# Fitting a minibinder to an IrrE N-terminal-like domain

This site on an IrrE N-terminal-like domain-containing protein poses a problem of mixed chemistry. Its strands and loops carry aromatic and aliphatic side chains alongside aspartates and arginines, so a binder has to cover greasy surface while accommodating charge.

Target sequence: MNLYELYDFAVDQGIDVDWYTMPFAKSFSIFIPSLDRRAIALDPWKFETVADEFTTLGHEVGHCMTYSFYNRWAACDVKKKHENRADKWEIEQFLPLDALEAAAHEGCTEVWDLAERFGVTEDLVRKAICWYKHGNLAVDQYL

Starting minibinder, 79 residues: SNEKFEDTKEGILKAIEEIKELSKYYTPDEIVTKLVNRVSPKLLRMILDYLSDNDVDEDLVYITMTVVIILFILIKVQQ

Structure prediction before any mutation:
Amino acid sequence: MNLYELYDFAVDQGIDVDWYTMPFAKSFSIFIPSLDRRAIALDPWKFETVADEFTTLGHEVGHCMTYSFYNRWAACDVKKKHENRADKWEIEQFLPLDALEAAAHEGCTEVWDLAERFGVTEDLVRKAICWYKHGNLAVDQYL
Amino acid sequence: SNEKFEDTKEGILKAIEEIKELSKYYTPDEIVTKLVNRVSPKLLRMILDYLSDNDVDEDLVYITMTVVIILFILIKVQQ
């Protein structure tokens, strides 16, 4: 799946995806109960690479597909739970275990090499490896 | 009040201040229902630009951004 296909997927799911100039954030997603609508806001000026845009949009689509929405004042453990649900969805869609194993069989094992191959950020690759190896997204515990 | 906000710097500041006060009692979805007929799409864009160009409290930025984005969607749907 490429960036254009990911935008098309979001639209096909009925998610409003729009661009805004935003302070301090490059993206966020919201659920609007009164309209029964999911929406993604992106700031295209804050993306450094196509991989950054793809990974960021994939994260927000993950929030929308899993309905993992929370308000700003939610407890830290609640926020972490919802963020992990979104990240898990994105990992399973774009870095499935069988695809990572196939890449490793071909000699593609370094984080930078995997990120280039799958068109995602290195940070997402690190999260994916942590998820499949340890069953959690606590990357910092293993650094 | 049901008075429309002007598409001016004064209108920006009044809208942000009203969002700040309403946020003490209401969710963003509820705030939007109180503002939807009082703001233009032009004003909403001006508010986003103001938040980017000025040193505004981070919590207020996120609340205002959320309200403004919902307002954009609601206005689009009503057309």
């Amino acid at each position: 799946m490429n960036l254009y296909e990911l935008y098309d997927f979001a639209v096909d799911q009925g998610i409003d995806v729009d661009w805004y100039t935003m302070p301090f954030a490059k993206s966020f997603s919201i659920f609007i109960p009164s309209l029964d609508r999911r929406a993604i806001a992106l700031d295209p000026w804050k993306f450094e690479t196509v991989a950054d845009e793809f990974t960021t949009l994939g994260h927000e689509v993950g929030h929308c597909m899993t309905y993992s929405f929370y308000n700003r004042w939610a407890a830290c453990d609640v926020k972490k739970k919802h963020e992990n649900r979104a990240d898990k969805w994105e990992i399973e869609q774009f870095l499935p275990l069988d695809a990572l194993e196939a890449a490793a069989h071909e000699g593609c094992t370094e984080v930078w090499d995997l990120a280039e191959r799958f068109g995602v950020t290195e940070d997402l690759v690190r999260k994916a490896i942590c998820w499949y190896k340890h069953g959690n997204l606590a990357v910092d515990q293993y650094l | 009040s049901n008075e429309k906000f002007e598409d001016t710097k004064e209108g920006i500041l009044k809208a942000i201040e009203e969002i700040k006060e309403l946020s003490k009692y209401y969710t963003p979805d509820e705030i939007v229902t109180k503002l939807v007929n009082r703001v233009s799409p032009k004003l909403l864009r001006m508010i986003l630009d103001y938040l980017s160009d000025n040193d505004v409290d981070e919590d207020l930025v996120y609340i205002t951004m959320t309200v403004v984005i919902i307002l954009f969607i609601l206005i689009k749907v009503q057309q």

The structures, and every gain, loss or tie in binding, are computed rather than measured. Binder helix 4 supplies most of the starting interface, with help from helices 2 and 3. Each mutant is compared with the parent sequence, the best design so far, and its changes are kept only if predicted binding improves.

## Helix 2 and the contacts along helix 4

For K34E, the prediction is that binding holds. Neither the lysine nor the glutamate on binder helix 2 keeps in touch with the target, which probably explains why reversing the charge matters so little. The parent sequence keeps K34.

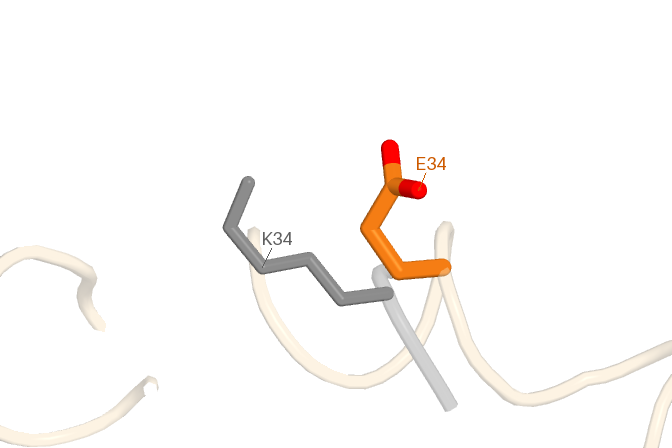
K34E, with the old side chain gray and the new one orange; target residues, blue in close-ups, are too distant to appear here. Dashes in these pictures mark polar contacts in a single prediction; the text goes by what most predictions agree on, which may be fewer bonds.

With D59N+Y62E, modelled binding weakens. Both helix 4 positions face R72 in a target loop. Position 59 exchanges its salt bridge and packing for a hydrogen bond, while 62 exchanges aromatic packing for a salt bridge. Binder I63 also leaves target W73. The relocated ion pair apparently fails to repay the lost packing, though I can't blame either change alone.

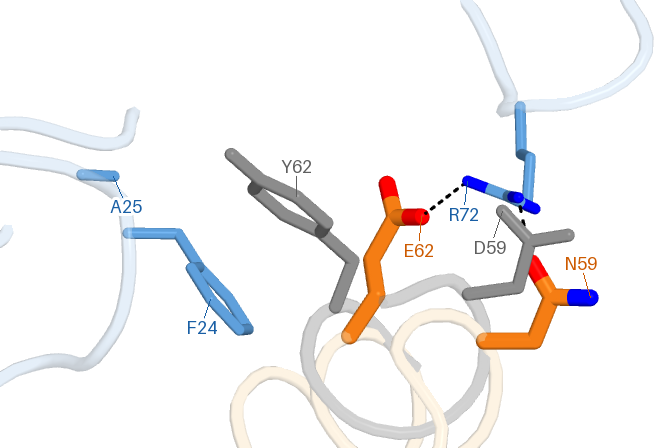
D59N+Y62E beside target F24, A25 and R72.

With I70E in place, predicted binding stays level. Like the isoleucine, the glutamate lies against target strand residues I30 and I32, presumably using its methylenes. Binder E58 gains contact with target F24, and binder Y62 hydrogen-bonds to the backbone of target R72. These may offset the cost of putting charge on a nonpolar patch.

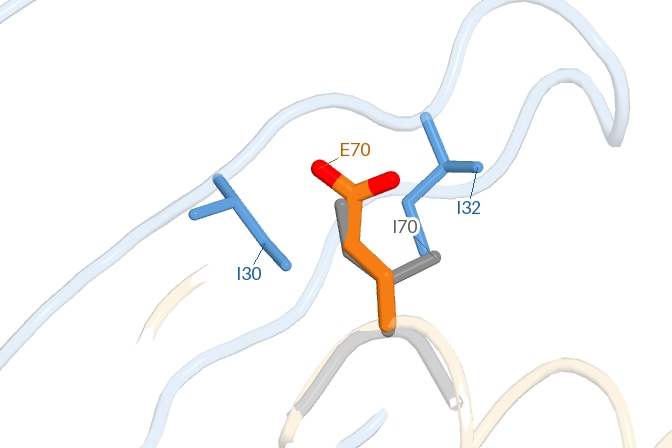
I70E with target I30 and I32.

I'd call D59S neutral for predicted binding. Serine gives up the salt bridge to target R72 and only grazes that residue and W73. Binder Y62 and T66 pick up target F24 and I30, respectively, while binder M65 loses target P23. The salt bridge at 59 therefore looks dispensable.

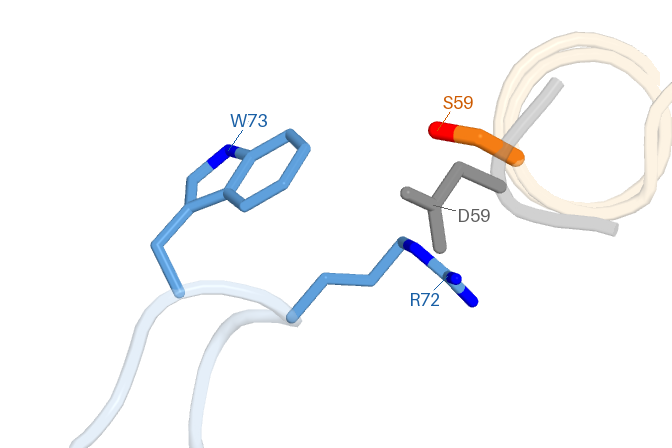
D59S near target R72 and W73.

## The target's strands and their surroundings

Here's what M65W does to this binder: it lowers computed affinity. The methionine, midway along helix 4, touches target M22, P23 and F28. Tryptophan spreads along target residues Y20 through F24 but misses F28, which binder I69 also loses. I suspect a flexible chain suits this junction of loop and strand better than a rigid indole.

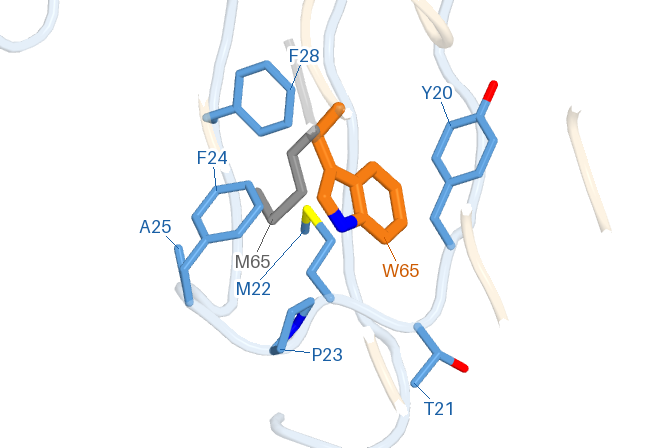
M65W among target Y20, M22, P23, F24 and F28.

For I69L+I73F, the prediction is much worse binding. On helix 4, leucine 69 retains target Y20 and F28 but swaps I30 for A41. Phenylalanine 73 reaches beyond target I32 to D16, L35 and R37. Meanwhile, binder D29 loses its hydrogen bonds to target S34, suggesting that the paired changes disturb how the binder sits.

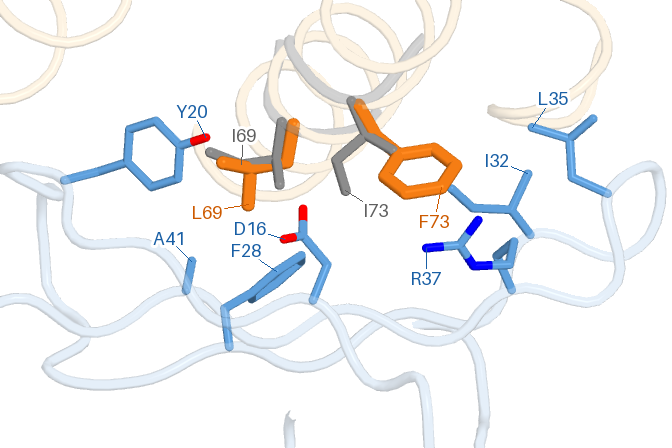
I69L+I73F with target D16, Y20, F28, I32, L35, R37 and A41.

With R45M, modelled binding holds steady. The arginine on helix 3 merely brushes target W19 and Y20, and methionine finds no lasting partner, so there seems little to lose.

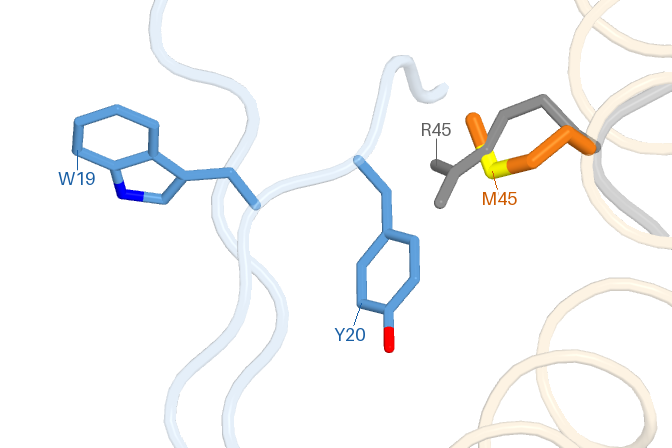
R45M near target W19 and Y20.

With I73Y in place, predicted binding falls sharply. Tyrosine keeps the isoleucine's contact with target I32, adds D16, L35 and R37, and hydrogen-bonds to both charged residues. However, binder K76 loses its salt bridge to target D16. The ring may crowd this spot and compete with the lysine, so extra contacts need not mean a better fit.

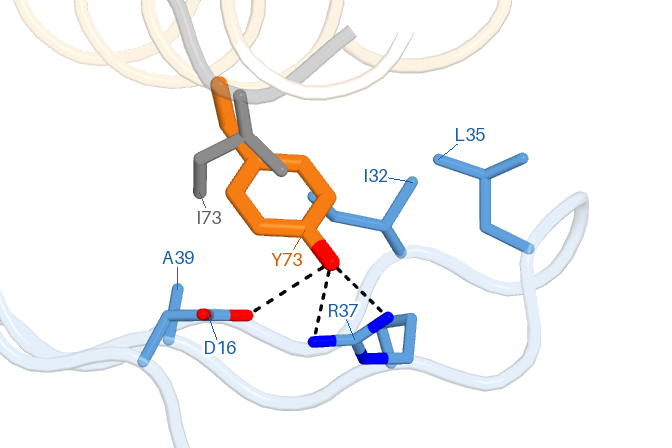
I73Y among target D16, I32, L35, R37 and A39.

I'd call I70L a heavy loss for predicted binding. Leucine still touches target I30 and I32, but binder D29 loses its hydrogen bonds to target S34, and binder D59 its packing against target R72. Since glutamate is tolerated here, I infer that shape matters more than hydrophobicity: moving one methyl branch may shift the docking.

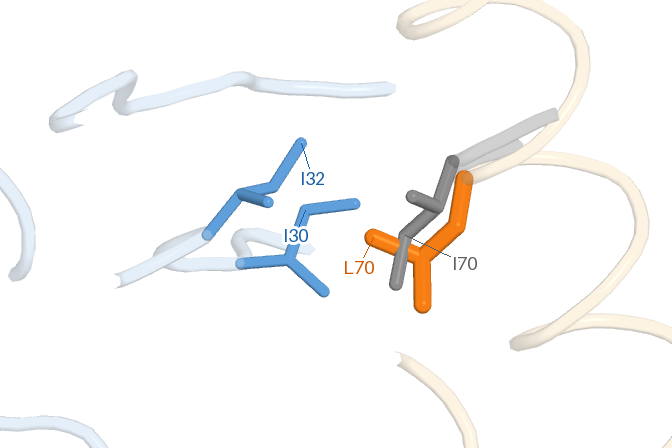
I70L against target I30 and I32.

Here's what K76I does: it reduces expected affinity. The lysine, late in helix 4, forms salt bridges with target strand residues D16 and D18, whereas isoleucine makes no stable contact. Packing also shifts elsewhere, but the simplest reading is that this acidic patch favors a positive partner.

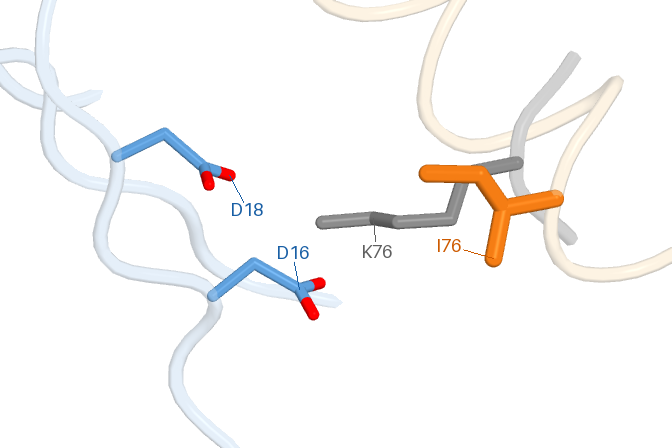
K76I beside target D16 and D18.

## Around the target's P33 helix and P23 loop

For D29Y, the computed result is weaker binding. The aspartate on binder helix 2 hydrogen-bonds to both the backbone and side chain of target S34, as carboxylates often do near the start of a helix. Tyrosine instead bonds to the backbone of target F31 and leans on I32 and P33, apparently a poor exchange.

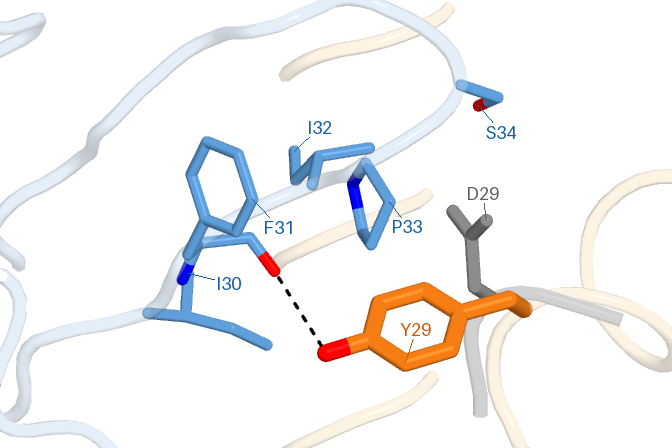
D29Y alongside target I30, F31, I32, P33 and S34.

With S40T, predicted binding is about the same. Neither side chain in this binder loop engages the target, so the added methyl probably goes unnoticed.

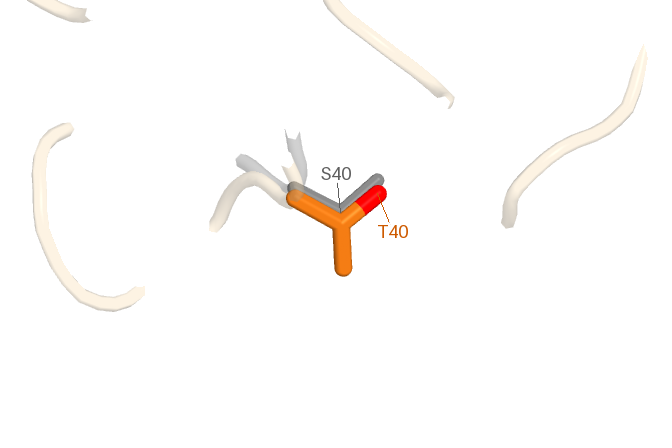
S40T, with no target residue near enough to draw.

With V61E in place, modelled binding falls. Glutamate, like valine, meets target P23 and F24 from early in helix 4, and binder Y62 and M65 even gain contact with that phenylalanine. The contacts alone don't explain the loss; partly stripping water from a carboxylate against these nonpolar rings might.

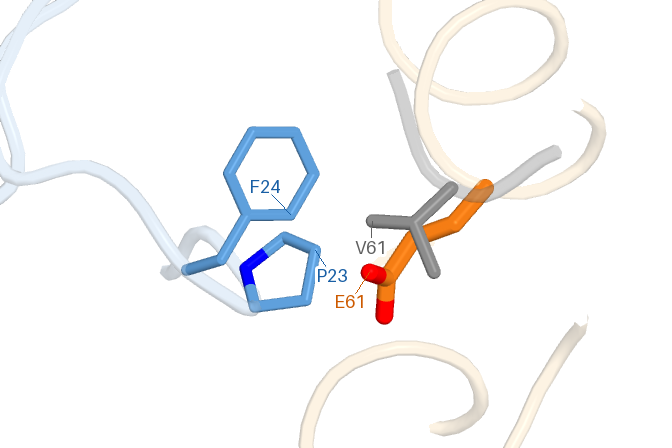
V61E against target P23 and F24.

I'd call S52L a winner for predicted binding. The serine on helix 3 scarcely reaches target T21, M22 and P23, while leucine rests against that whole stretch. Binder E58, Y62 and T66 also gain packing, although binder M65 loses target P23. The longer nonpolar side chain probably fills spare room beside the loop. This mutant becomes the parent sequence.

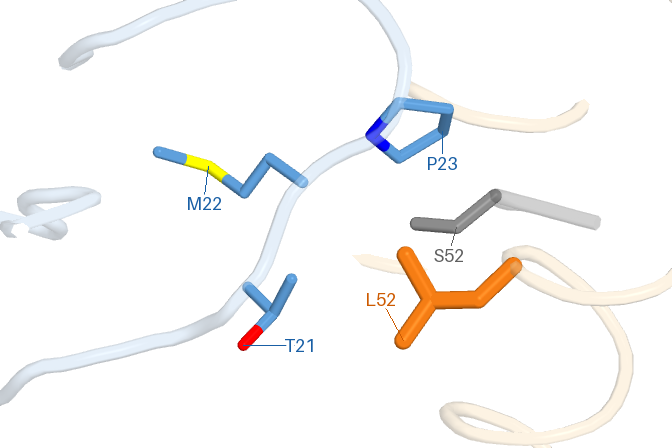
S52L beside target T21, M22 and P23.

Here's what I70Y does to this binder: it greatly lowers computed affinity. Tyrosine keeps target I32 and hydrogen-bonds to S34, but abandons I30, and binder D29 stops packing against target S34. The ring may be too bulky for a spot that accepts isoleucine or flexible glutamate yet rejects even leucine.

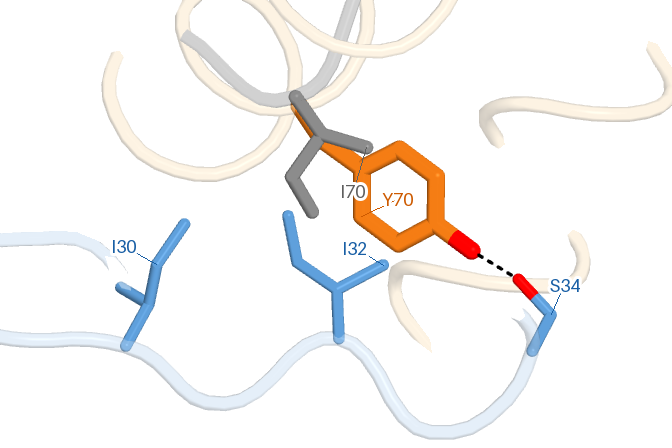
I70Y with target I30, I32 and S34.

For V61K, predicted binding worsens greatly. Lysine preserves the contacts with target P23 and F24, but binder E58 loses target F24 and its salt bridge to R72, and binder L48 leaves target Y20. With both charges faring poorly at 61, a compact nonpolar residue seems the better match.

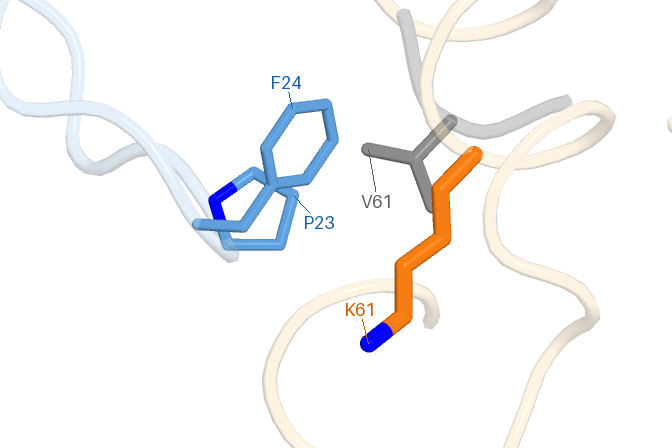
V61K against target P23 and F24.

## The end of helix 4, facing target L35 and Y20

With L74K, modelled binding improves. Lysine retains the leucine's packing against target L35 and adds a hydrogen bond to S34. Its methylenes plausibly stand in for leucine while its amine serves the polar neighbor. Elsewhere, binder M65 gains target F24, while binder L52 and Y62 shed some packing. K74 joins L52 in the parent sequence.

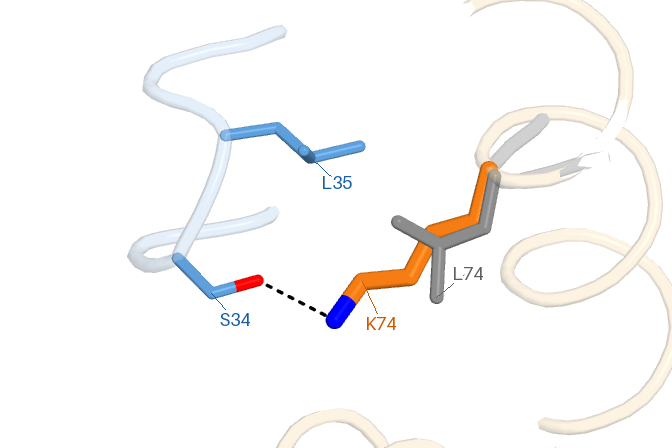
L74K beside target S34 and L35.

With V32A+F72N in place, predicted binding rises. On helix 4, asparagine replaces the phenylalanine's packing against target Y20 with a hydrogen bond, chemistry that a tyrosine can readily support. Binder position 32, on helix 2, has no persistent target contact before or after, but could influence the binder's own packing. The credit belongs to the pair, and both changes are kept.

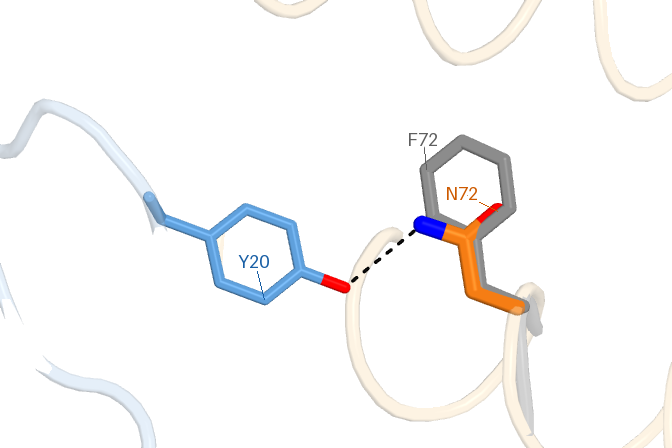
F72N beside target Y20.

## What this target wants from a binder

The best design of the series carries V32A+S52L+F72N+L74K. It is predicted to bind far better than the start, and its interface is modelled with confidence.

Final sequence: SNEKFEDTKEGILKAIEEIKELSKYYTPDEIATKLVNRVSPKLLRMILDYLLDNDVDEDLVYITMTVVIILNIKIKVQQ

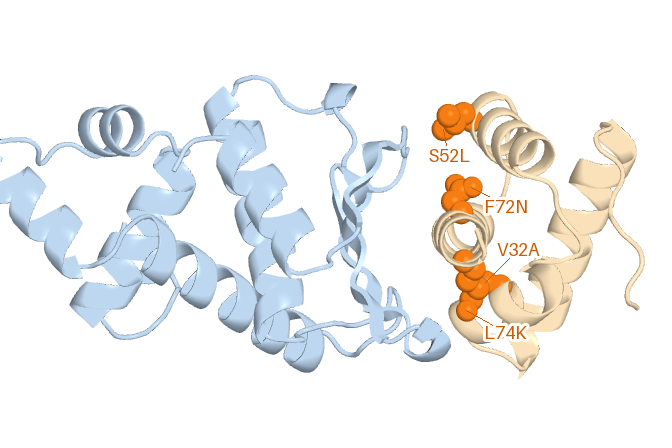
The final complex, with the target pale blue, the binder pale orange and side chains that differ from the start shown as orange spheres.

The predictions favor a closely fitted nonpolar face on binder helix 4: compact V61 and flexible M65 against the target's P23 and F24, and isoleucines at 69, 70 and 73 over its strands. From helix 3, binder L48 covers target Y20, and leucine at 52 extends the packing along the target loop.

Around that face, they favor specific polar partners: binder D29 and K74 for target S34, and binder K76 for target D16. Binder N72 facing target Y20 is supported only together with binder A32. Binder E58, D59, Y62 and I63 meet the target's R72 and W73 loop, though serine also serves at 59.

The predictions argue against charge at binder position 61, tryptophan at 65, leucine or tyrosine at 70, tyrosine at 29 or 73, and isoleucine at 76, as well as the pairs D59N+Y62E and I69L+I73F. They favor added bulk where a short side chain barely reaches the target, and preserving shape over the target's I30 and I32.